User: The target is ketosteroid isomerase from Alphaproteobacteria.

Target sequence: MASFPPNTGTARTTDTAETNKAIVRRAFEEWANGGTRFFDILDDKAKWTIAGSGTSAQTFHDRNAFLAGGYGPIADRFATPMKPEVLGIYADGDEVIIRWDGAAEMKDGQTYRNSYAWFFRMRSGKVIEATAFLDLPTYDAALDGKPLPPWPTI

Starting minibinder: MENYTKEEAKKILIEYLESQGLDLKRFKNGDISFAYLVYEVDSLYEKYSEIGTKEELEEVKRMREIMKILMQ

Here is the predicted structure of the unmutated complex.
């Protein structure tokens, strides 16, 4: 069978970036359609950094710590699941960058909105490091059950 | 689940997850969110639906029923 191309492993750098981008895009699409398993994309030992300053800015040193300390507390404030809107996905080698807006109705009747830039380092189809940029004053107000800062409207 | 309060259900789920190897003792009980417990119980449900023993699957299904108390 001389027609089979050689399998050169994980592909060239461009193919790796496109594969990583596709994995992340699908995870966001499933999330936007009501999926509840987005963070399965994280390796068990993935680090997650919330960038910036203040009490929420920190690094979680494994997936379980992130789910418990990063995801869980804010998700508990929501009456409706977070709904992401992806504005762009970009990849270079093993890194994927996602610009996205999120919205959720909160249990206290407020509407939570935030703007995110997530930087994922990928290995073997999983995120092994993530850095999240977002508006921390809004995030912290939501965590604390306080009135949210004004969010621009269209 | 006529006998469990939300706090009792939370404690049962924490104990279950610890029995499954999660290190929840590094978190204060008051700081363990409902959303986190739901996420991890559903993770085990997916796992045991694919590769679990009958007993493992039955146990996690019972935990998912208890989890519904937290959804009220």
């Amino acid at each position: 069978m001389a027609s089979f191309p050689p399998n050169t492993g994980t592909a060239r750098t461009t193919d790796t970036a496109e594969t990583n981008k596709a994995i992340v895009r699908r995870a966001f699409e499933e999330w936007a359609n009501g999926g509840t398993r987005f963070f399965d994309i994280l390796d068990d030992k993935a680090k997650w950094t919330i960038a910036g300053s203040g009490t929420s800015a920190q690094t979680f040193h494994d997936r379980n710590a992130f789910l418990a300390g990063g995801y869980g507390p804010i998700a508990d404030r929501f009456a409706t699941p977070m709904k992401p809107e992806v504005l762009g996905i970009y990849a270079d080698g093993d890194e994927v960058i996602i610009r996205w807006d999120g919205a959720a109705e909160m249990k206290d009747g407020q509407t939570y909105r935030n703007s995110y830039a997530w930087f994922f380092r990928m290995r073997s189809g999983k995120v092994i490091e993530a850095t999240a940029f977002l508006d921390l004053p809004t995030y912290d107000a939501a965590l604390d059950g306080k009135p949210l800062p004004p969010w621009p409207t269209i | 689940m006529e006998n469990y309060t939300k706090e009792e259900a939370k404690k049962i789920l924490i104990e279950y997850l610890e029995s499954q190897g999660l290190d929840l003792k590094r978190f204060k009980n008051g700081d363990i969110s409902f959303a986190y417990l739901v996420y991890e119980v559903d993770s085990l449900y997916e796992k045991y639906s694919e590769i679990g023993t009958k007993e493992e699957l039955e146990e996690v299904k019972r935990m998912r029923e208890i989890m519904k108390i937290l959804m009220q």

Reply: Every structure here, and every gain, loss or tie in binding, is a computational estimate rather than a measurement.

User: The binder's Glu40, in its second helix, only grazes the target's Arg63, Asn64 and Leu67. Would you keep a Glu40→Leu mutant or drop it?

Reply: Drop it; predicted binding suffers badly. No reliable bound structure emerges. A hydrophobic side chain may be unwelcome beside the target's polar Arg63 and Asn64.

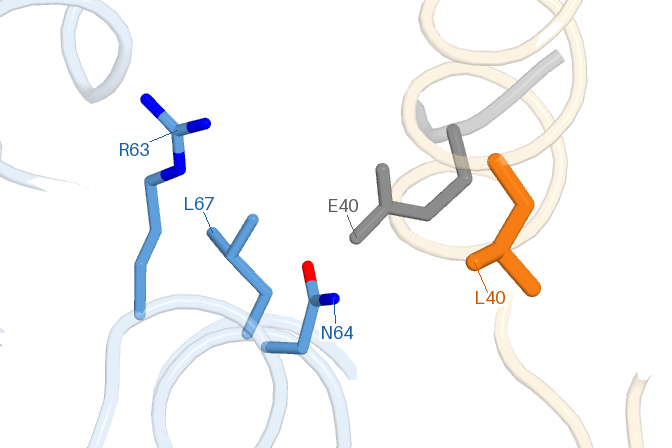
Glu40→Leu near the target's Arg63, Asn64 and Leu67, with the old side chain gray, the new one orange and target residues blue. Each close-up shows one of several predicted models, with close polar atoms joined by dashes; the text follows the consensus of the predictions, so the two can differ.

User: If the same glutamate were replaced by a polar ring, Glu40→His, would binding suffer?

Reply: Yes, it is predicted to fall sharply, again without a dependable placement. Polarity alone seems insufficient, so shape may matter too. The starting design remains the current lead.

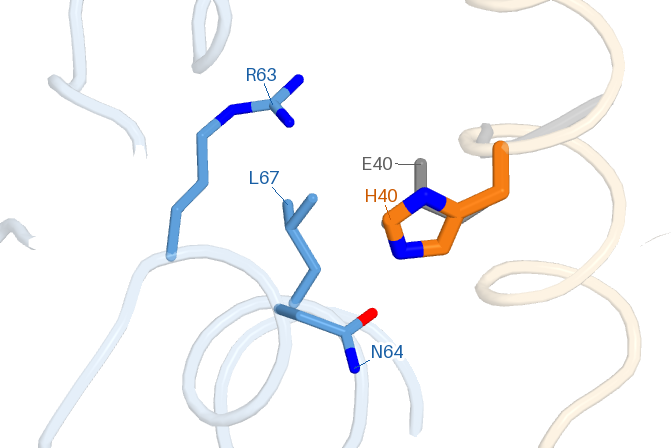
Glu40→His laid onto the earlier design's pose, near the target's Arg63, Asn64 and Leu67.

User: The binder's loop residue Arg26 forms a salt bridge with the target's Asp62. Sort Arg26→Ala into one of three bins: stronger binder, weaker binder or no change.

Reply: Weaker binder, by prediction. Alanine makes no lasting contact, and the binder's Tyr39 loses its backbone hydrogen bond to the target's Arg37. This mutant alone cannot separate the loss of charge from the loss of size.

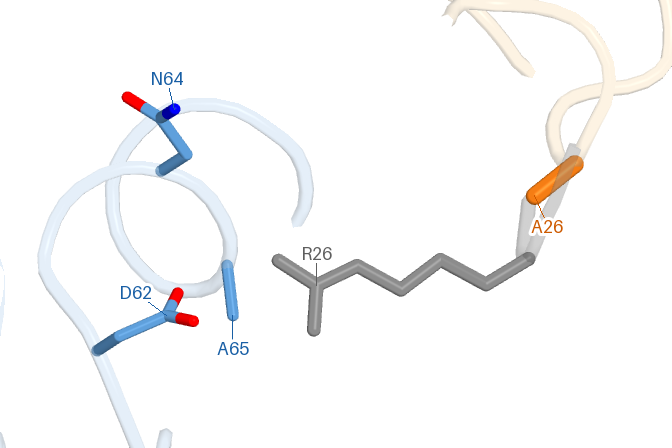
Arg26→Ala with the target's Asp62, Asn64 and Ala65.

User: Arg26→Lys keeps the positive charge at that bridging position. I'm deciding whether to order it. Does it bind better or worse than the current lead?

Reply: Neither; the estimate is about the same. Lysine merely brushes the target's Asn64 and forms no salt bridge, which suggests the bridge is dispensable.

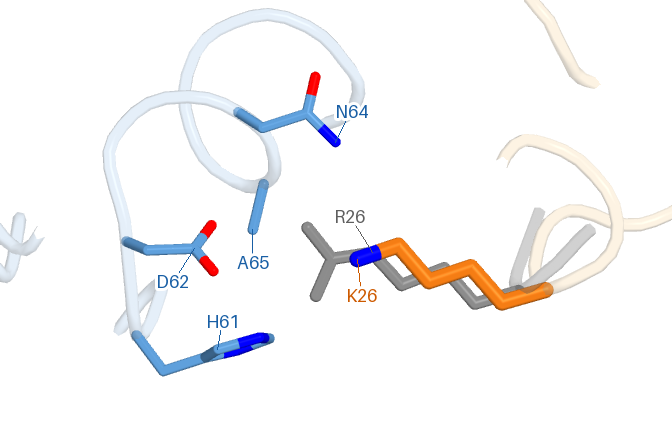
Arg26→Lys with the target's His61, Asp62, Asn64 and Ala65.

User: Is Arg26→Tyr, with a neutral ring replacing the bridging arginine, a stronger binder than the current lead?

Reply: No, it is modelled as roughly equivalent. The tyrosine has no persistent partner, though the binder's Ala35 gains contact with the target's Tyr71. Positive charge appears unnecessary here.

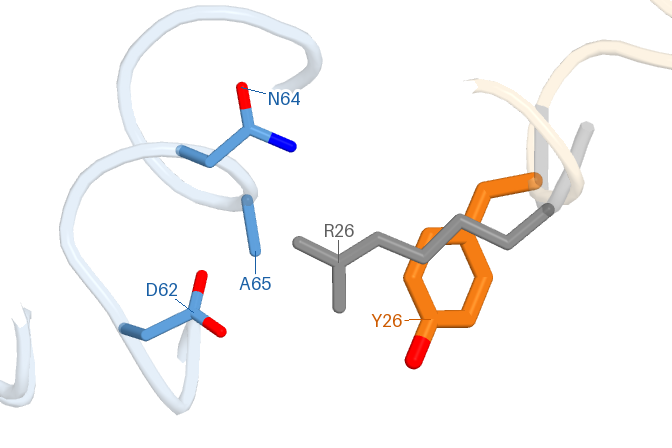
Arg26→Tyr with the target's Asp62, Asn64 and Ala65.

User: Would you keep or drop Arg26→Leu, which puts a plain hydrocarbon at that position?

Reply: Either way; computed binding hardly shifts, so Arg26 stays. Leucine also makes no sustained contact. Since only alanine does worse, a larger side chain may help support the loop, though the contacts don't establish that.

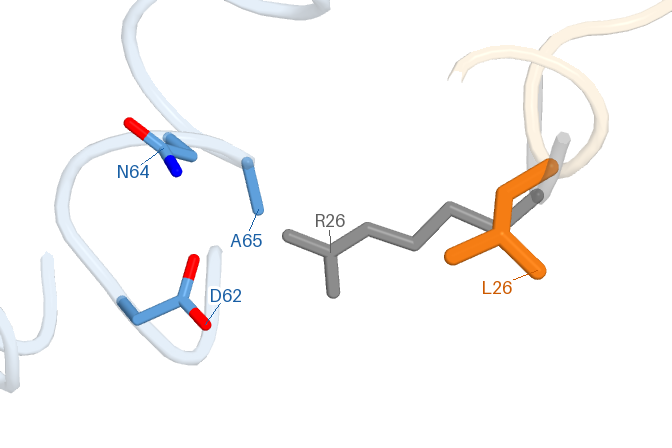
Arg26→Leu with the target's Asp62, Asn64 and Ala65.

User: In the binder's second helix, Phe34 hydrogen-bonds through its backbone to the target's Asp76, and Glu40 skims the target's Arg63, Asn64 and Leu67. If Phe34→Asn and Glu40→Asn were made together, would binding suffer?

Reply: No, it is expected to improve, and this mutant becomes the current lead. Asn34 keeps the backbone bond, which needs no aromatic ring, and Asn40 lightly touches the target's Leu67. The binder's Ala35 gains contact with the target's Tyr71, and its Tyr39 adds a hydrogen bond to the target's Arg37 backbone. The helix may sit more snugly, but neither substitution can be credited alone.

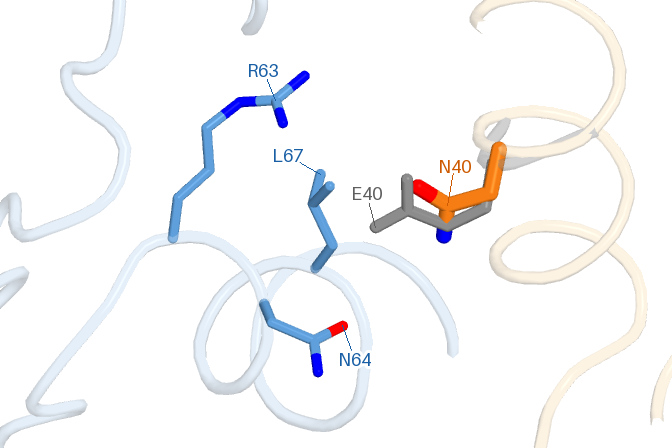
Glu40→Asn with the target's Arg63, Asn64 and Leu67.

User: The binder's Arg26 bridges to the target's Asp62, and its Asn34 backbone bonds to the target's Asp76. Its Tyr36 lies against the target's Asn64, Leu67 and Ala68, hydrogen-bonding to that asparagine. Which bin for Arg26→Ala, Asn34→Gly and Tyr36→Glu together: stronger, weaker or unchanged?

Reply: Much weaker in the prediction, with no trustworthy complex. Ala26 is already unfavorable alone, glycine can loosen a helix, and glutamate puts a charge on a largely nonpolar patch. Any of these could contribute.

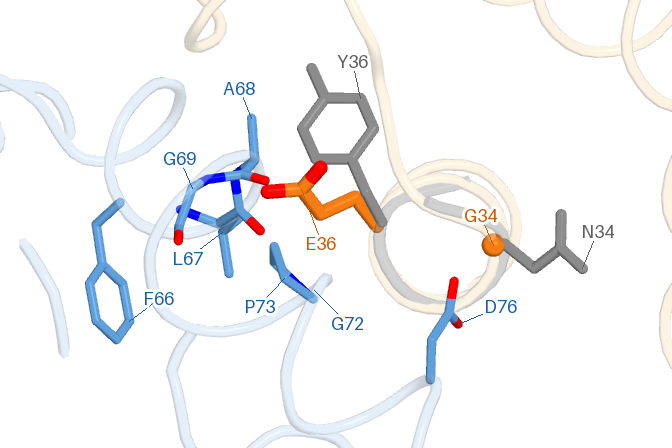
Tyr36→Glu and Asn34→Gly laid onto the earlier design's pose, with the target's Phe66, Leu67, Ala68, Gly69, Gly72, Pro73 and Asp76.

User: The binder's Lys25 sits in the loop without a regular target partner. If I order Lys25→Val, should it bind better or worse than the current lead?

Reply: Far worse; the model cannot place it with confidence. The contacts offer no explanation, though a branched valine might alter the loop's shape.

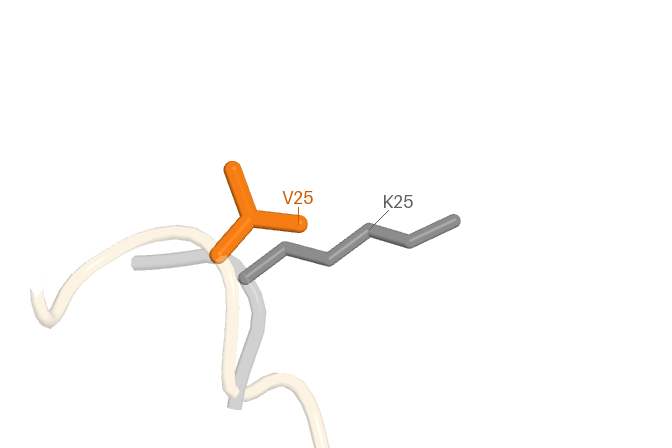
Lys25→Val laid onto the earlier design's pose, with no target residue close enough to draw.

User: The binder's Lys47, in the second helix, also lacks a steady contact. Is Lys47→Tyr a stronger binder?

Reply: No, it is predicted to be far weaker, and its placement is uncertain. No direct contact accounts for that. The current lead keeps both lysines.

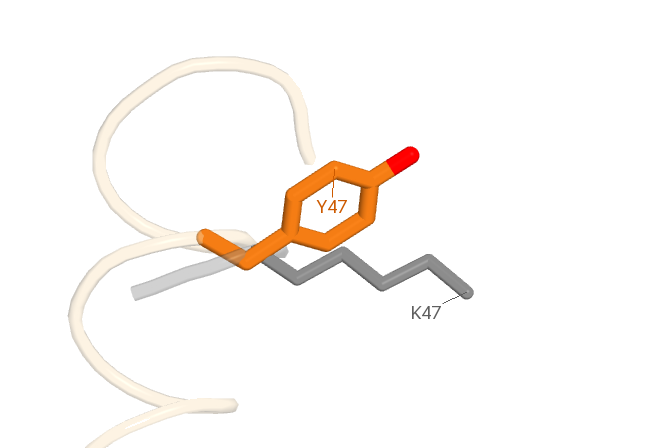
Lys47→Tyr, with no target residue close enough to draw.

User: The binder's Ala35, early in the second helix, rests against the target's Tyr71, Gly72 and Ala75 and bonds through its backbone to the target's Asp76. Keep Ala35→Tyr or drop it?

Reply: Keep it; predicted binding improves, and Tyr35 joins the current lead. It retains those contacts and also reaches the target's Leu67. The binder's Ser33 gains hydrogen bonds to the target's Leu67 and Ala68 backbones, plus packing against Pro73. Some contacts go: the binder's Tyr36 bond to the target's Asn64, its Tyr39 packing on Tyr71 and its Glu46 packing on Arg37. The larger ring probably covers nonpolar surface that alanine leaves open.

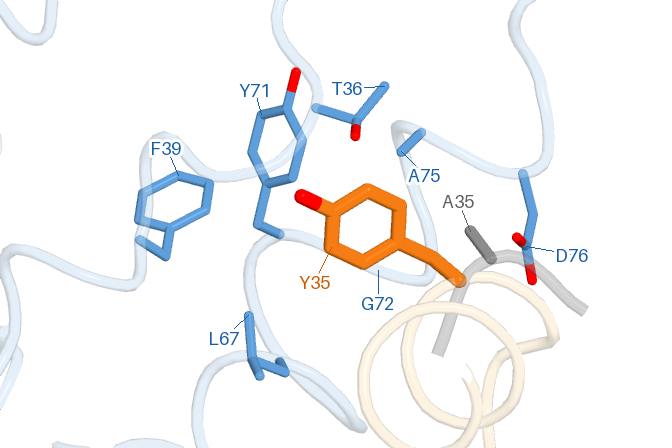
Ala35→Tyr with the target's Thr36, Phe39, Leu67, Tyr71, Gly72, Ala75 and Asp76.

User: Besides those backbone bonds, the binder's loop residue Ser33 nestles against the target's Gly72 and Pro73. Its helical Ser43 hydrogen-bonds to the target's Arg37. Would binding suffer with Ser33→Asn plus Ser43→Tyr?

Reply: Yes, heavily, according to the model. Asn33 still bonds to the target's Ala68 and touches Gly72, but lets go of Leu67 and Pro73. Tyr43 scarcely reaches the target's Arg37. The binder's Phe27, Tyr35 and Tyr39 each lose contact too. Small serines may fit these sites better, though the two effects cannot be separated.

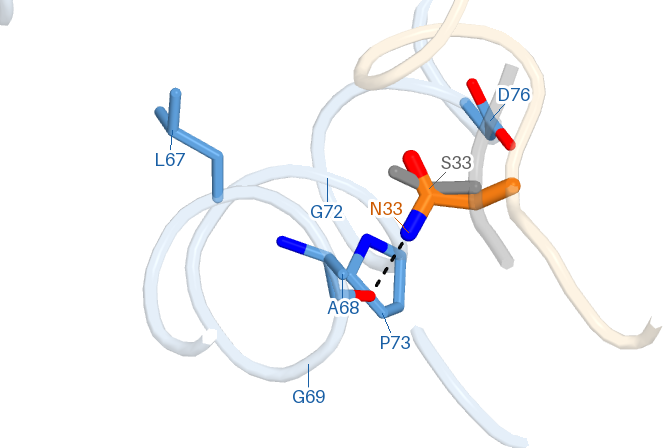
Ser33→Asn with the target's Leu67, Ala68, Gly69, Gly72, Pro73 and Asp76.

User: The binder's Ile51, farther along the second helix, has no consistent target contact. Does Ile51→Asn go under stronger, weaker or no change?

Reply: Essentially no predicted change. Asparagine also stays clear of the target, which probably explains the tie. Ile51 remains.

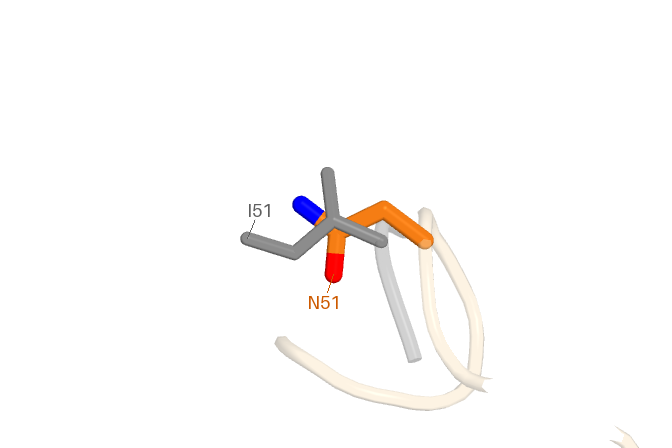
Ile51→Asn, with no target residue close enough to draw.

User: The binder's Tyr39, in the second helix, packs against the target's Arg37, Phe39 and Leu67 and hydrogen-bonds with its Arg37, Phe39 and Asp40. The binder's Asp42 just reaches that arginine, and its Arg26 pairs with the target's Asp62. Would an order of Arg26→Gln, Tyr39→Trp and Asp42→Leu together bind better or worse than the current lead?

Reply: Much worse by prediction, with no convincing bound arrangement. Tryptophan is bulkier and lacks tyrosine's hydroxyl, so it could disrupt that network. It is a plausible cause, but this mutant doesn't isolate it.

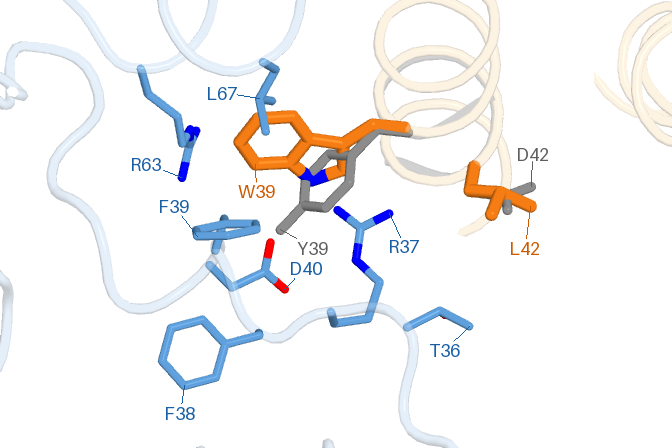
Tyr39→Trp and Asp42→Leu laid onto the earlier design's pose, with the target's Thr36, Arg37, Phe38, Phe39, Asp40, Arg63 and Leu67.

User: The binder's loop residue Phe27 covers the target's Ala65 and Ala68. In the current lead, Asn40 hydrogen-bonds to the target's Asn64, and Ser43 to its Arg37. Is the mutant with Phe27→Tyr, Asn40→Glu and Ser43→Asn stronger?

Reply: No, it is computed to be weaker. Glu40 and Asn43 preserve those hydrogen bonds, but Tyr27 touches only the target's Ala68. The binder's Ser33 loses its bonds to the target's backbone, and its Tyr35 leaves the target's Leu67. The loop may have shifted, though which substitution is responsible is unclear.

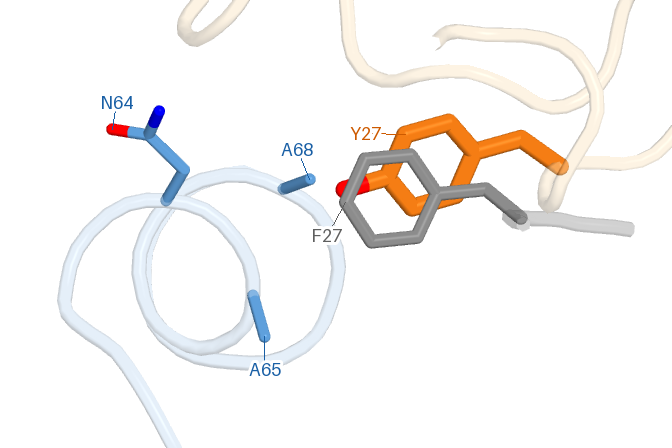
Phe27→Tyr with the target's Asn64, Ala65 and Ala68.

User: The binder's loop residue Leu22 brushes the target's Asn64, while its Tyr36 packs against the target's Asn64, Leu67 and Ala68. Keep or drop Leu22→Lys with Tyr36→Glu?

Reply: Drop it; expected binding falls steeply. Lys22 finds no lasting partner, and Glu36 retains only the target's Ala68. The binder's Arg26 loses its salt bridge, its Phe27 moves to the target's Gly69 and Pro73, and its Lys25 settles on the target's Ala68. Both mutants carrying Glu36 fare poorly, suggesting this patch dislikes the charge, though each has other substitutions.

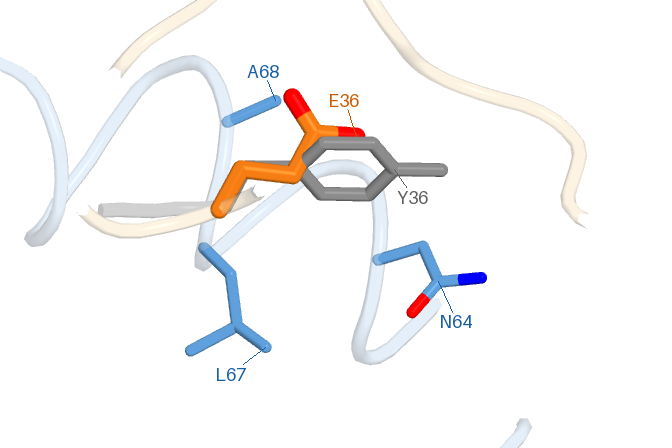
Tyr36→Glu with the target's Asn64, Leu67 and Ala68.

User: The binder's Asn40 hydrogen-bonds to the target's Asn64. If Asn40→Tyr were made, would binding suffer?

Reply: Yes, the predicted drop is large. Yet Tyr40 hydrogen-bonds to the target's Arg63 and Asn64 and packs against its Asn64 and Leu67. The binder's Phe27 also gains the target's Asn64, while its Tyr35 loses the target's Leu67. The added contacts don't explain the drop. Together with leucine and histidine, tyrosine suggests that rings and hydrophobic bulk fit poorly here, so Asn40 stays.

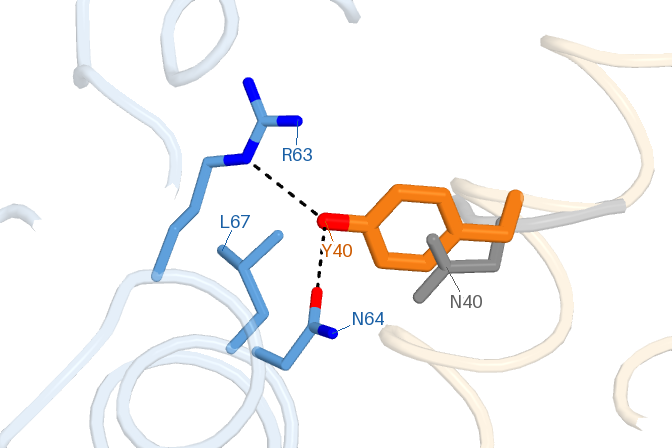
Asn40→Tyr with the target's Arg63, Asn64 and Leu67.

User: The binder's Phe27 lies on the target's Ala65 and Ala68, its loop residue Asn29 has no stable partner, and its Tyr36 lies on the target's Asn64, Leu67 and Ala68. Which bin for Phe27→Asn, Asn29→Lys and Tyr36→Leu together?

Reply: Stronger binder, as modelled, and all three carry forward. Leu36 preserves tyrosine's packing, and Asn27 sits against the target's Pro73. Lys29 forms a salt bridge with the target's Asp144 and a hydrogen bond to its Leu143 backbone, despite the like-charged Arg77 nearby.

The binder's Ser33 now bonds to the target's Gly72 backbone and Asp76 instead of Leu67 and Ala68. Its Lys25 meets the target's Ala65, and its Arg26 bridge disappears. The loop seems to find a new foothold, but the gain belongs to the combination.

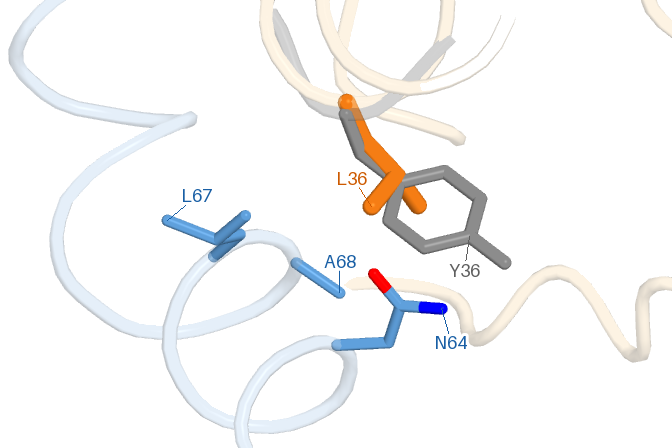
Tyr36→Leu with the target's Asn64, Leu67 and Ala68.

User: Which design is best overall?

Reply: That one, carrying Phe27→Asn, Asn29→Lys, Phe34→Asn, Ala35→Tyr, Tyr36→Leu and Glu40→Asn. It is predicted to bind far better than the start, with a confidently modelled interface.

Final sequence: MENYTKEEAKKILIEYLESQGLDLKRNKKGDISNYLLVYNVDSLYEKYSEIGTKEELEEVKRMREIMKILMQ

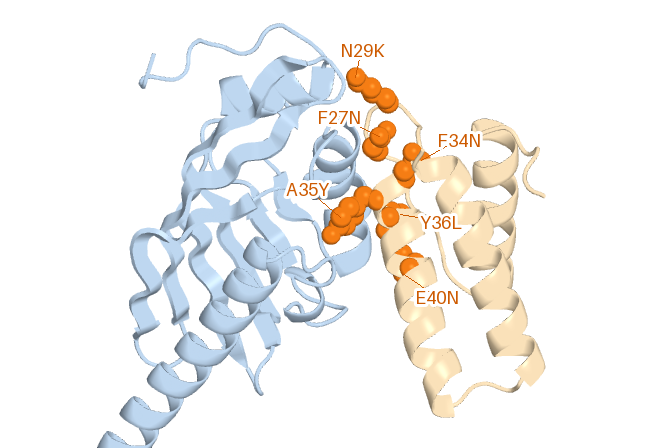
The whole final complex, with the target pale blue, the binder pale orange and the side chains that differ from the start as orange spheres.

User: What does this target want from a binder?

Reply: The predictions favor a helix that covers the target's surface from Asn64 to Ala75. At binder position 35, they prefer tyrosine to alanine against the target's Tyr71, Gly72 and Ala75. Position 36 suits hydrophobic packing, by leucine or tyrosine, against the target's Leu67 and Ala68. The binder's Tyr39 combines packing with hydrogen bonds around the target's Arg37, Phe39 and Asp40.

Polar contacts frame that core. The binder's Ser33 and the backbones of residues 34 and 35 engage the target's Asp76, and its Ser43 engages the target's Arg37. In the loop, Lys29 reaches the target's Asp144, and Lys28 bonds to the target's Thr55 backbone. Binder position 26 accepts varied larger side chains and appears not to need a salt bridge.

The predictions argue against leucine, histidine or tyrosine at binder position 40, where the best design has a compact, polar asparagine. They also disfavor Ala26, Val25 and Tyr47, the last two at positions that had no steady target contact when tested. Glu36, Trp39 and larger replacements for Ser33 or Ser43 look risky too, though that evidence comes only from combined substitutions.